User: Here is an antibody Fv and its target, a response regulator receiver domain from Dyadobacter. How does the starting design sit?

Target: MKIPPFEVAIVDDNALVRHATRYMLSNNNINIAFEAENGQDCIEKMQQSSQKPDIIVLDMEMPIMTGFQAAVILKKNWPLTKIIAFSGRDDSESIRDILAAGADFFLSKHSEPAAFISLVRSASGLV

Starting design: VH: QVQLVQSGGEVKKPGASVKVSCKASGYTFTSYPISWVRQAPGQGLEWMGWINPSSGSTKYAQKVQGRVSMTIDTHTSTANMELRSLRSDDTAVYYCAKNGSKYEWVWFNDGIGVWGQGTTVTVSS VL: DVVMTQSPLSLPVTLGQPASISCRSSQSLLFIEDINFLSWFQQRPGQSPRRLIYKGSNRASGVPDRFSGSGSGTDFTLKISRVEAEDVGVYYCMQYYDSPRTFGGGTKVEIK

Computed backbone of the complex, before any changes:
Amino acid sequence: MKIPPFEVAIVDDNALVRHATRYMLSNNNINIAFEAENGQDCIEKMQQSSQKPDIIVLDMEMPIMTGFQAAVILKKNWPLTKIIAFSGRDDSESIRDILAAGADFFLSKHSEPAAFISLVRSASGLV
Amino acid sequence: QVQLVQSGGEVKKPGASVKVSCKASGYTFTSYPISWVRQAPGQGLEWMGWINPSSGSTKYAQKVQGRVSMTIDTHTSTANMELRSLRSDDTAVYYCAKNGSKYEWVWFNDGIGVWGQGTTVTVSS
Amino acid sequence: DVVMTQSPLSLPVTLGQPASISCRSSQSLLFIEDINFLSWFQQRPGQSPRRLIYKGSNRASGVPDRFSGSGSGTDFTLKISRVEAEDVGVYYCMQYYDSPRTFGGGTKVEIK
Repeated sequence: MKIPPFEVAIVDDNALVRHATRYMLSNNNINIAFEAENGQDCIEKMQQSSQKPDIIVLDMEMPIMTGFQAAVILKKNWPLTKIIAFSGRDDSESIRDILAAGADFFLSKHSEPAAFISLVRSASGLV
Repeated sequence: QVQLVQSGGEVKKPGASVKVSCKASGYTFTSYPISWVRQAPGQGLEWMGWINPSSGSTKYAQKVQGRVSMTIDTHTSTANMELRSLRSDDTAVYYCAKNGSKYEWVWFNDGIGVWGQGTTVTVSS
Repeated sequence: DVVMTQSPLSLPVTLGQPASISCRSSQSLLFIEDINFLSWFQQRPGQSPRRLIYKGSNRASGVPDRFSGSGSGTDFTLKISRVEAEDVGVYYCMQYYDSPRTFGGGTKVEIK
């Protein structure tokens, strides 16, 4: 029996960030389920998808619908999908609020590239 | 003009602590990480850690973990590094250095940019 | 930790001639496309380090165009097209792809 590929969705309003994230995941043989430009776009794509991503890499500060708002909705409606909150705000209060919103993991946008891939691989072992 | 001006040299005994200060000017202090790097006499460069001036978040090299504290005073635009439980092999020139790019996304990171003039710390009995 | 290995350790050069310094990383520093998380620094005698190159090949502001960085992945080169007297000093590479940031052992450039 072949194991299905692990899939990751990328949610970030910055096109350069989405490009870099896509490149990093692809170079490490991690499949990309979809990309979204904000929380509302992410929710719509989740509603349209027949097979949900295993992980969502979720930017927390976005227009229209923030990552905080999206995490609440995502955890309520699709609790099996893991959320990696990806944030430039990495003080202890911000991290506490992010986790309280429903994020399963936190990664600072100031982390080295190796830390990003390591976290995604670790989280994939839990799915 | 970007400048990092460090505190003067110090002579310490083993077991003591030292605090090196680094006063920044010519840029938005809270936007750029500060690294601390040391250089023992006749030796190469060793990265000790860095601090985010906006949040106070730090990351330390394992070799100095537990003995080092990096802090920020945004009122004076000053970064401080304290090294405790000094040993003779902590004798070095200590540098602060401004990151070349803003503290937003490390994937667009330019690495270490402008360096301070250095602070000589001598640990002898 | 990522080990950075520089060669040569000492590089005597003739004024006006090219110079080349090698830096090898124990793991790939390639981020995306042509961006490698590798910097080069110059430390003149008695001075603090000065950035020359960042992201593998980007020349820092104010650095003369006789300095260039090249390479990708694990192997990197700093070139000085025409060595001048002011280029005497020790040159360091540094990786910032993984924590802790680590430096090469240095290459001392001297005029013969």

Advisor: The prediction finds no reliable placement for it on the target. All structures and outcomes here are computed rather than measured, with changes in binding reflecting how a structure predictor rates each variant's interface. Numbering runs sequentially along each chain, not by an antibody scheme, and binder residues are marked VH or VL.

User: What does VH N52T do?

Advisor: VH N52, in CDR-H2, has no dependable contacts to begin with. The swap is disfavored by the calculation. The Fv remains unplaced with threonine, so contacts cannot explain the drop, and the starting design stays.

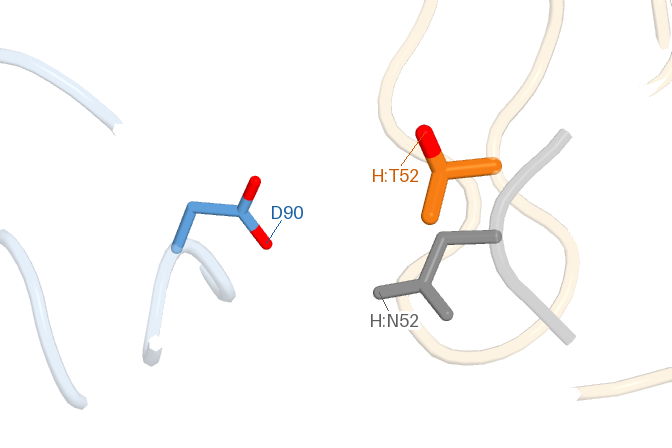
VH N52T near target D90, with the old side chain gray, the new one orange and target residues blue. Dashes in these pictures mark polar contacts in a single prediction; the discussion ignores those that don't recur across predictions.

User: And VH W107Y?

Advisor: This CDR-H3 tryptophan likewise has no assignable partner. Tyrosine underperforms the start in silico. The pose is still uncertain, leaving no structural reason to offer.

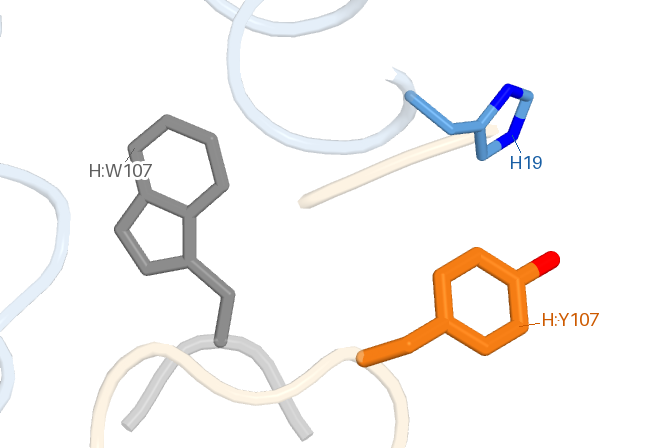
VH W107Y near target H19, with the old binder laid onto the new pose.

User: What about VH P33D + VH W105M + VH V106M + VL E33Y?

Advisor: These span CDR-H1, CDR-H3 and CDR-L1, at positions without established contacts. The predicted effect is strongly positive, making this the best design so far.

A defined pose appears. VH M105 rests against target V17, F86 and K109. VH M106 forms a backbone-to-backbone hydrogen bond with target K109 and lies along H110, S111 and E112. VL Y33 grazes target H19 and Y23, while VH D33 has no consistent partner. Flexible methionines may help CDR-H3 mold to this surface, but no single swap can be credited.

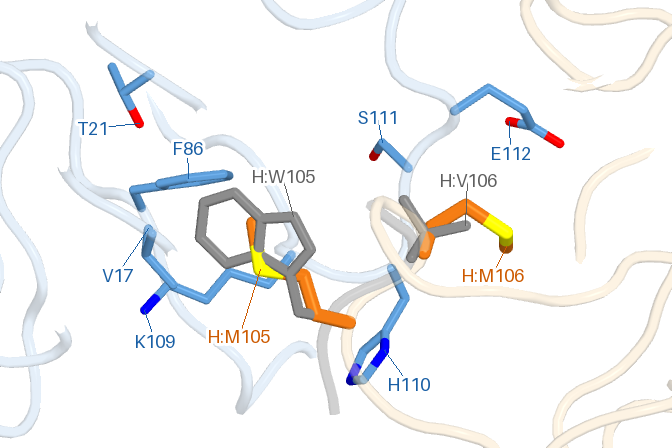
VH W105M and VH V106M with target V17, T21, F86 and K109 through E112.

User: How does VH S57A fare on that background?

Advisor: VH S57, in CDR-H2, only brushes target D90. Alanine is favored by the calculation and joins the best design so far. It packs against D90, suggesting that a small methyl group fits this spot better than a hydroxyl-bearing side chain.

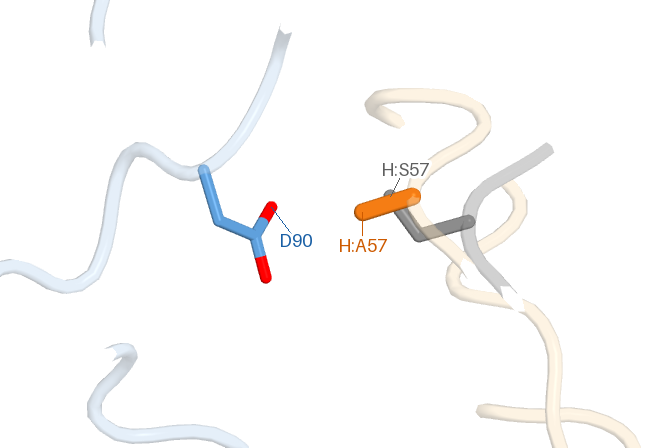
VH S57A beside target D90.

User: What happens with VH N52L + VH M106L + VL F31L + VL R101G?

Advisor: VH N52 now hydrogen-bonds to target D90 and H110, and VH M106 holds the K109 backbone while contacting H110 and S111. VL F31, in CDR-L1, covers target A20 and M24, and VL R101, in CDR-L3, makes a salt bridge to E112.

This design falls far behind in silico and has no trustworthy pose. Leucine cannot replace asparagine's side-chain hydrogen bonds, nor glycine the salt bridge, though the combination hides which loss matters.

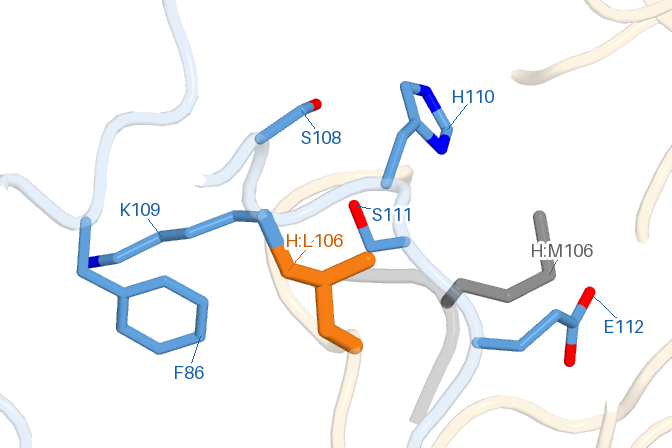
VH M106L with target F86 and S108 through E112.

User: What does VH W107Y do in the best design so far?

Advisor: Here VH W107 nestles among target A20, T21, M24, F86, P113 and F116. The calculation heavily disfavors tyrosine, and the defined pose disappears. Its smaller ring probably covers this largely nonpolar site less fully, and its hydroxyl may be poorly accommodated.

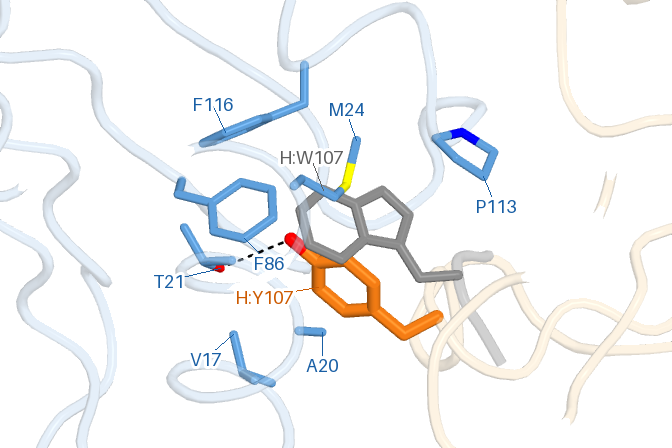
VH W107Y among target V17, A20, T21, M24, F86, P113 and F116.

User: How about VH N52F + VL I32V + VL D98E + VL S99P?

Advisor: VH N52 bonds to target D90 and H110, and VL I32 leans on A20 and Y23. In CDR-L3, VL D98 contacts target A114 and VL S99 skims E112.

The predicted effect is sharply negative, with no reliable placement. Phenylalanine removes a polar link, valine shortens a packing side chain, and proline could distort the loop. Any of these might contribute.

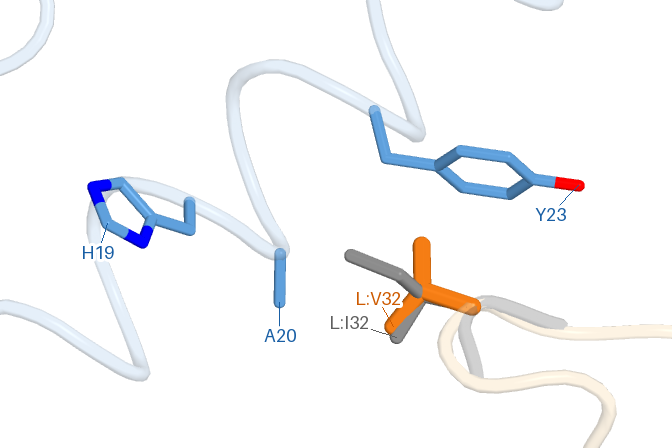
VL I32V near target H19, A20 and Y23, with the variant laid onto the earlier design's pose.

User: And VH D33Y + VH W107L + VL Y96R + VL D98T?

Advisor: At this stage VH D33 hydrogen-bonds to target H110, and VH W107 occupies its nonpolar site. VL Y96 lightly touches target E112 and P113, and VL D98 meets A114.

The combination badly underperforms in silico, and the Fv no longer docks convincingly. Losing tryptophan is a plausible cause, given the tyrosine result, but the other swaps may add to it.

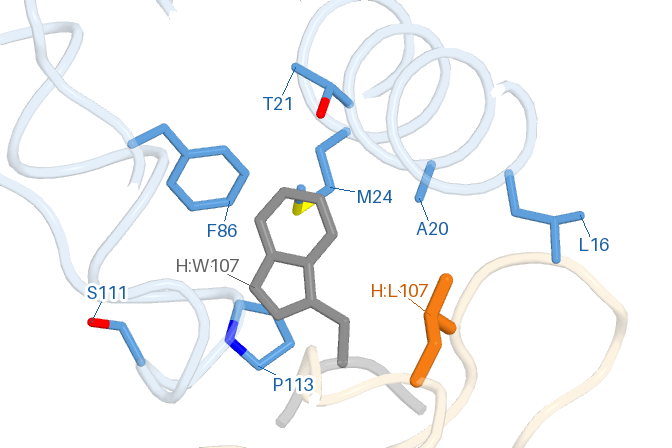
VH W107L with target L16, A20, T21, M24, F86, S111 and P113.

User: What does VL Y97E do by itself?

Advisor: VL Y97, in CDR-L3, lies against target P113 and A114, and its backbone hydrogen-bonds to that of A114. Glutamate is strongly disfavored by the calculation. The pose becomes uncertain, perhaps because a charged group replaces a ring suited to these nonpolar residues.

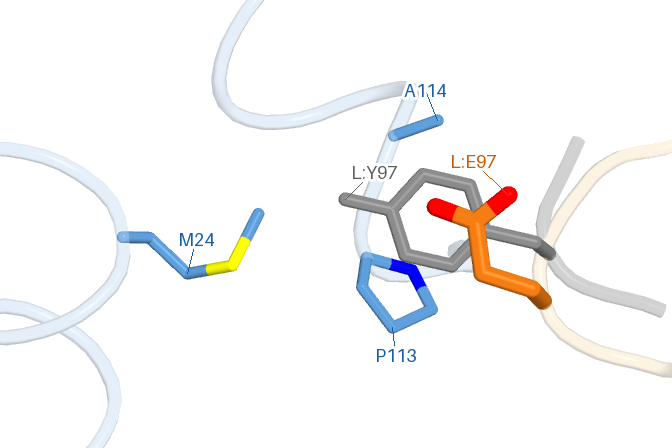
VL Y97E near target M24, P113 and A114.

User: And VL Y97N?

Advisor: This replaces the same ring over target P113 and A114 with a neutral amide. Again the predicted effect is large and negative. VL N97 retains the backbone bond to A114 but loses the packing, and VH N52 loses its hydrogen bond to target H110. Charge alone therefore seems not to be the problem: both swaps point to the ring's packing.

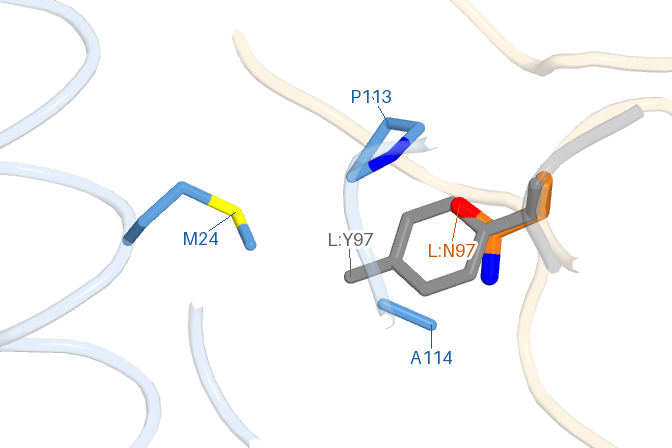
VL Y97N near target M24, P113 and A114.

User: What about VL F37V?

Advisor: VL F37, in CDR-L1, also presses on target P113. Valine underperforms by a wide margin in silico. It makes no stable target contact and the pose shifts, separating VH M106 from target H110 and VL F31 from A20. Aromatic rings pack well against proline, and this one may brace the wider interface.

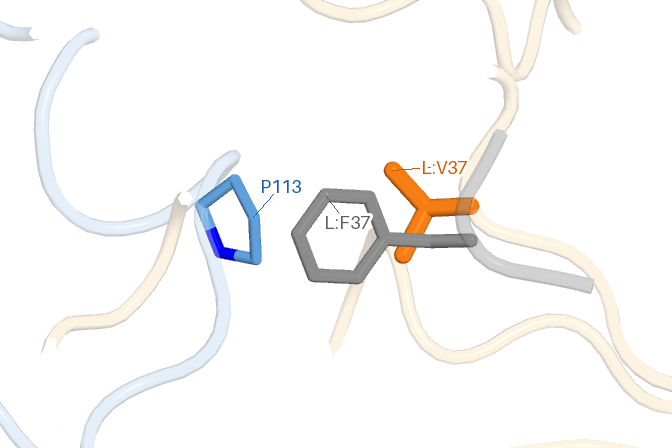
VL F37V beside target P113.

User: How does VH Y103K fare?

Advisor: VH Y103 sits in CDR-H3 without a persistent target contact. The calculation strongly favors lysine, which is carried into the best design so far. VH K103 has no steady partner either, yet VH D33 and VH N52 gain packing against target H110, and VL R101 against E112. The benefit may be indirect, through loop shape or charge, but the contacts do not reveal how.

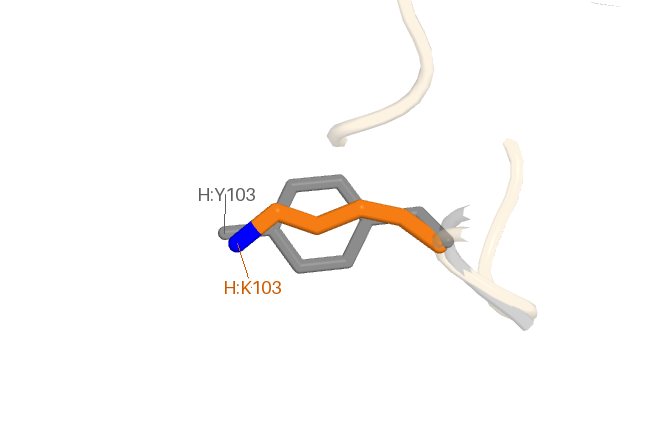
VH Y103K, with no target residue close enough to be drawn.

User: And VH W107S?

Advisor: VH W107 still lies among target A20, T21, M24, F86, P113 and F116. With serine the predicted effect is steeply negative, and no dependable pose remains. A tiny polar side chain presumably leaves the site unfilled, consistent with tyrosine also falling short.

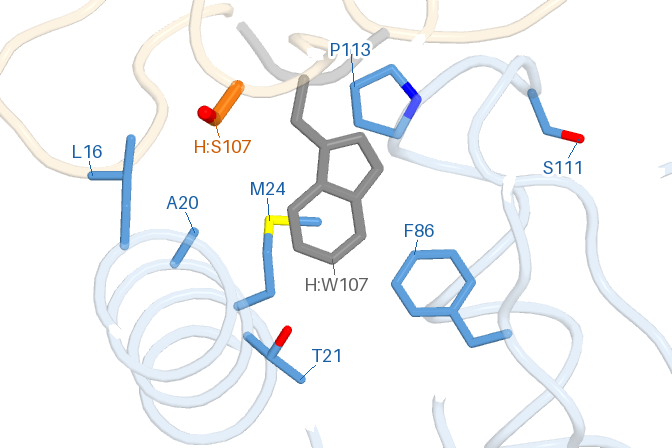
VH W107S with target L16, A20, T21, M24, F86, S111 and P113, the variant laid onto the earlier design's pose.

User: What does VH A57E do?

Advisor: VH A57 sits snugly against target D90. Glutamate is heavily disfavored by the calculation. It brings a negative charge close to D90, while VH D33 and VH W50 lose their contacts with target H110. Repulsion, perhaps with added bulk, likely unsettles this edge of the interface.

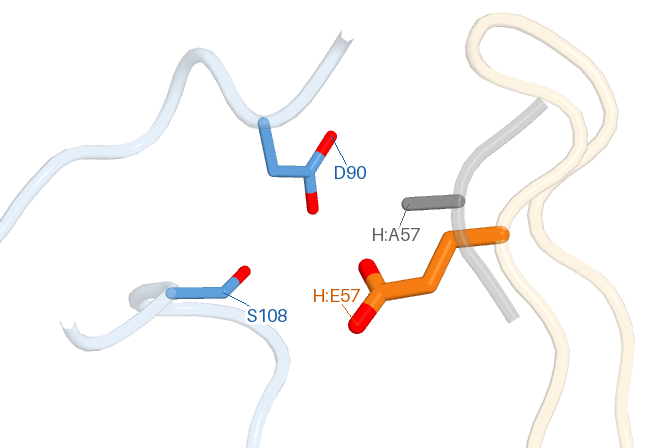
VH A57E near target D90 and S108.

User: How about VH E104S + VL F31L + VL Y33M + VL F37K?

Advisor: VH E104, in CDR-H3, contacts target G88 and H110. VL F31 covers target A20, Y23 and M24, VL Y33 packs against L16 and hydrogen-bonds to H19, and VL F37 meets P113.

In silico, this design underperforms severely. VH S104 merely grazes target K109 and H110, VL L31 keeps only M24, VL M33 brushes H19 and Y23, and VL K37 has no stable partner. VH D33 and VH W50 let go of target H110. VL S99 gains a hydrogen bond to target E112, but VL D98 comes close to that like charge. Stripping CDR-L1 of these rings probably hurts, though the swaps' shares cannot be separated.

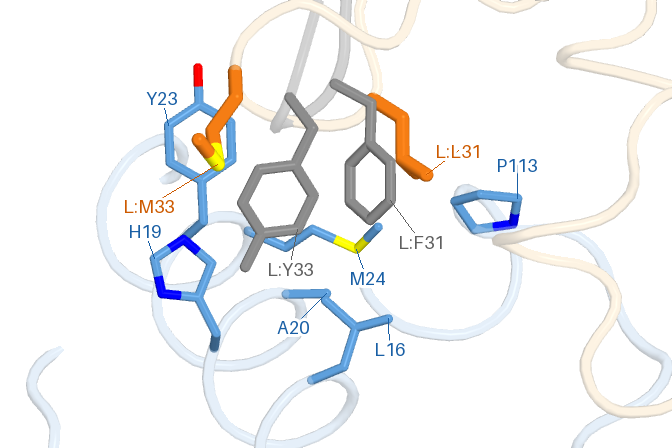
VL F31L and VL Y33M with target L16, H19, A20, Y23, M24 and P113.

User: And VH K59N + VH W107A + VL F31M + VL R101I?

Advisor: VH K59, in CDR-H2, just reaches target E112, where VL R101 packs and forms its salt bridge. VH W107 fills the nonpolar site, and VL F31 covers target A20, Y23 and M24.

The calculation strongly disfavors the set and cannot place it reliably. Removing both large rings and both positive charges near target E112 offers several possible causes, none isolated here.

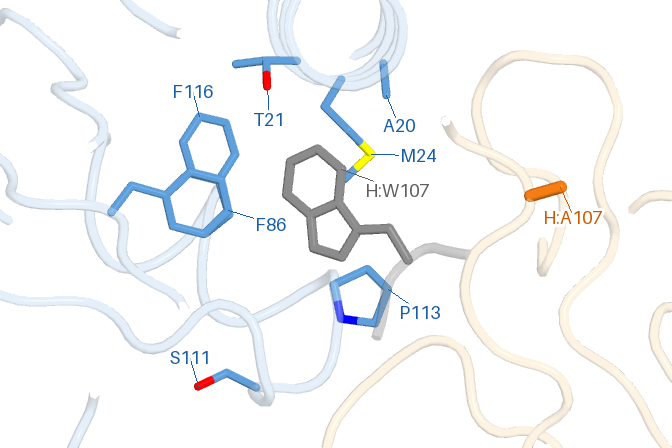
VH W107A with target A20, T21, M24, F86, S111, P113 and F116, the variant laid onto the earlier design's pose.

User: Which design comes out best overall?

Advisor: The one carrying VH P33D + VH S57A + VH Y103K + VH W105M + VH V106M + VL E33Y. It far outperforms the start in silico and has a confidently predicted interface.

Final design: VH: QVQLVQSGGEVKKPGASVKVSCKASGYTFTSYDISWVRQAPGQGLEWMGWINPSSGATKYAQKVQGRVSMTIDTHTSTANMELRSLRSDDTAVYYCAKNGSKKEMMWFNDGIGVWGQGTTVTVSS VL: DVVMTQSPLSLPVTLGQPASISCRSSQSLLFIYDINFLSWFQQRPGQSPRRLIYKGSNRASGVPDRFSGSGSGTDFTLKISRVEAEDVGVYYCMQYYDSPRTFGGGTKVEIK

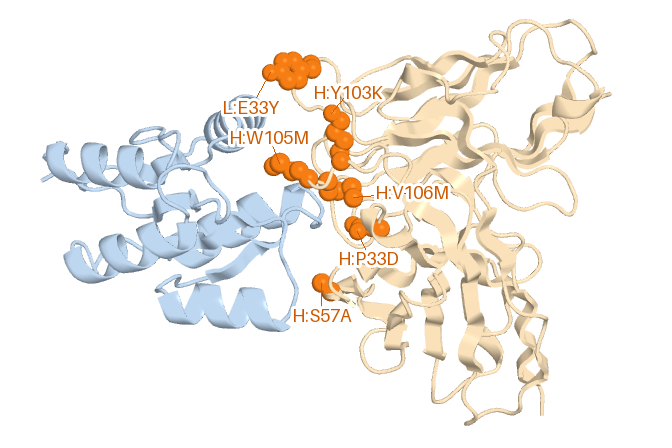
The final complex, with the target pale blue, the binder pale orange and side chains that differ from the start as orange spheres.

User: What does this target want from a binder?

Advisor: The predictions favor large nonpolar side chains on its helices. Single swaps support tryptophan at VH 107, reaching target M24, F86 and F116, and aromatic rings at VL 37 and VL 97 against target P113. With less direct evidence, the modelled interface also uses VH M105, VH F108, VL F31, VL I32 and VL Y33 across the helical face from target L16 to M24.

The target's loops take a more polar grip: VH D33 and VH N52 hydrogen-bond to H110, VH N52 and VH S55 to D90, and VH M106 to the K109 backbone, while VL R101 pairs with E112 and VH W50 hydrogen-bonds to it. The calculation prefers small, uncharged alanine at VH 57 and, without a direct contact, lysine over tyrosine at VH 103.

It disfavors shrinking the central aromatics, replacing them with polar groups, or putting negative charge beside target D90.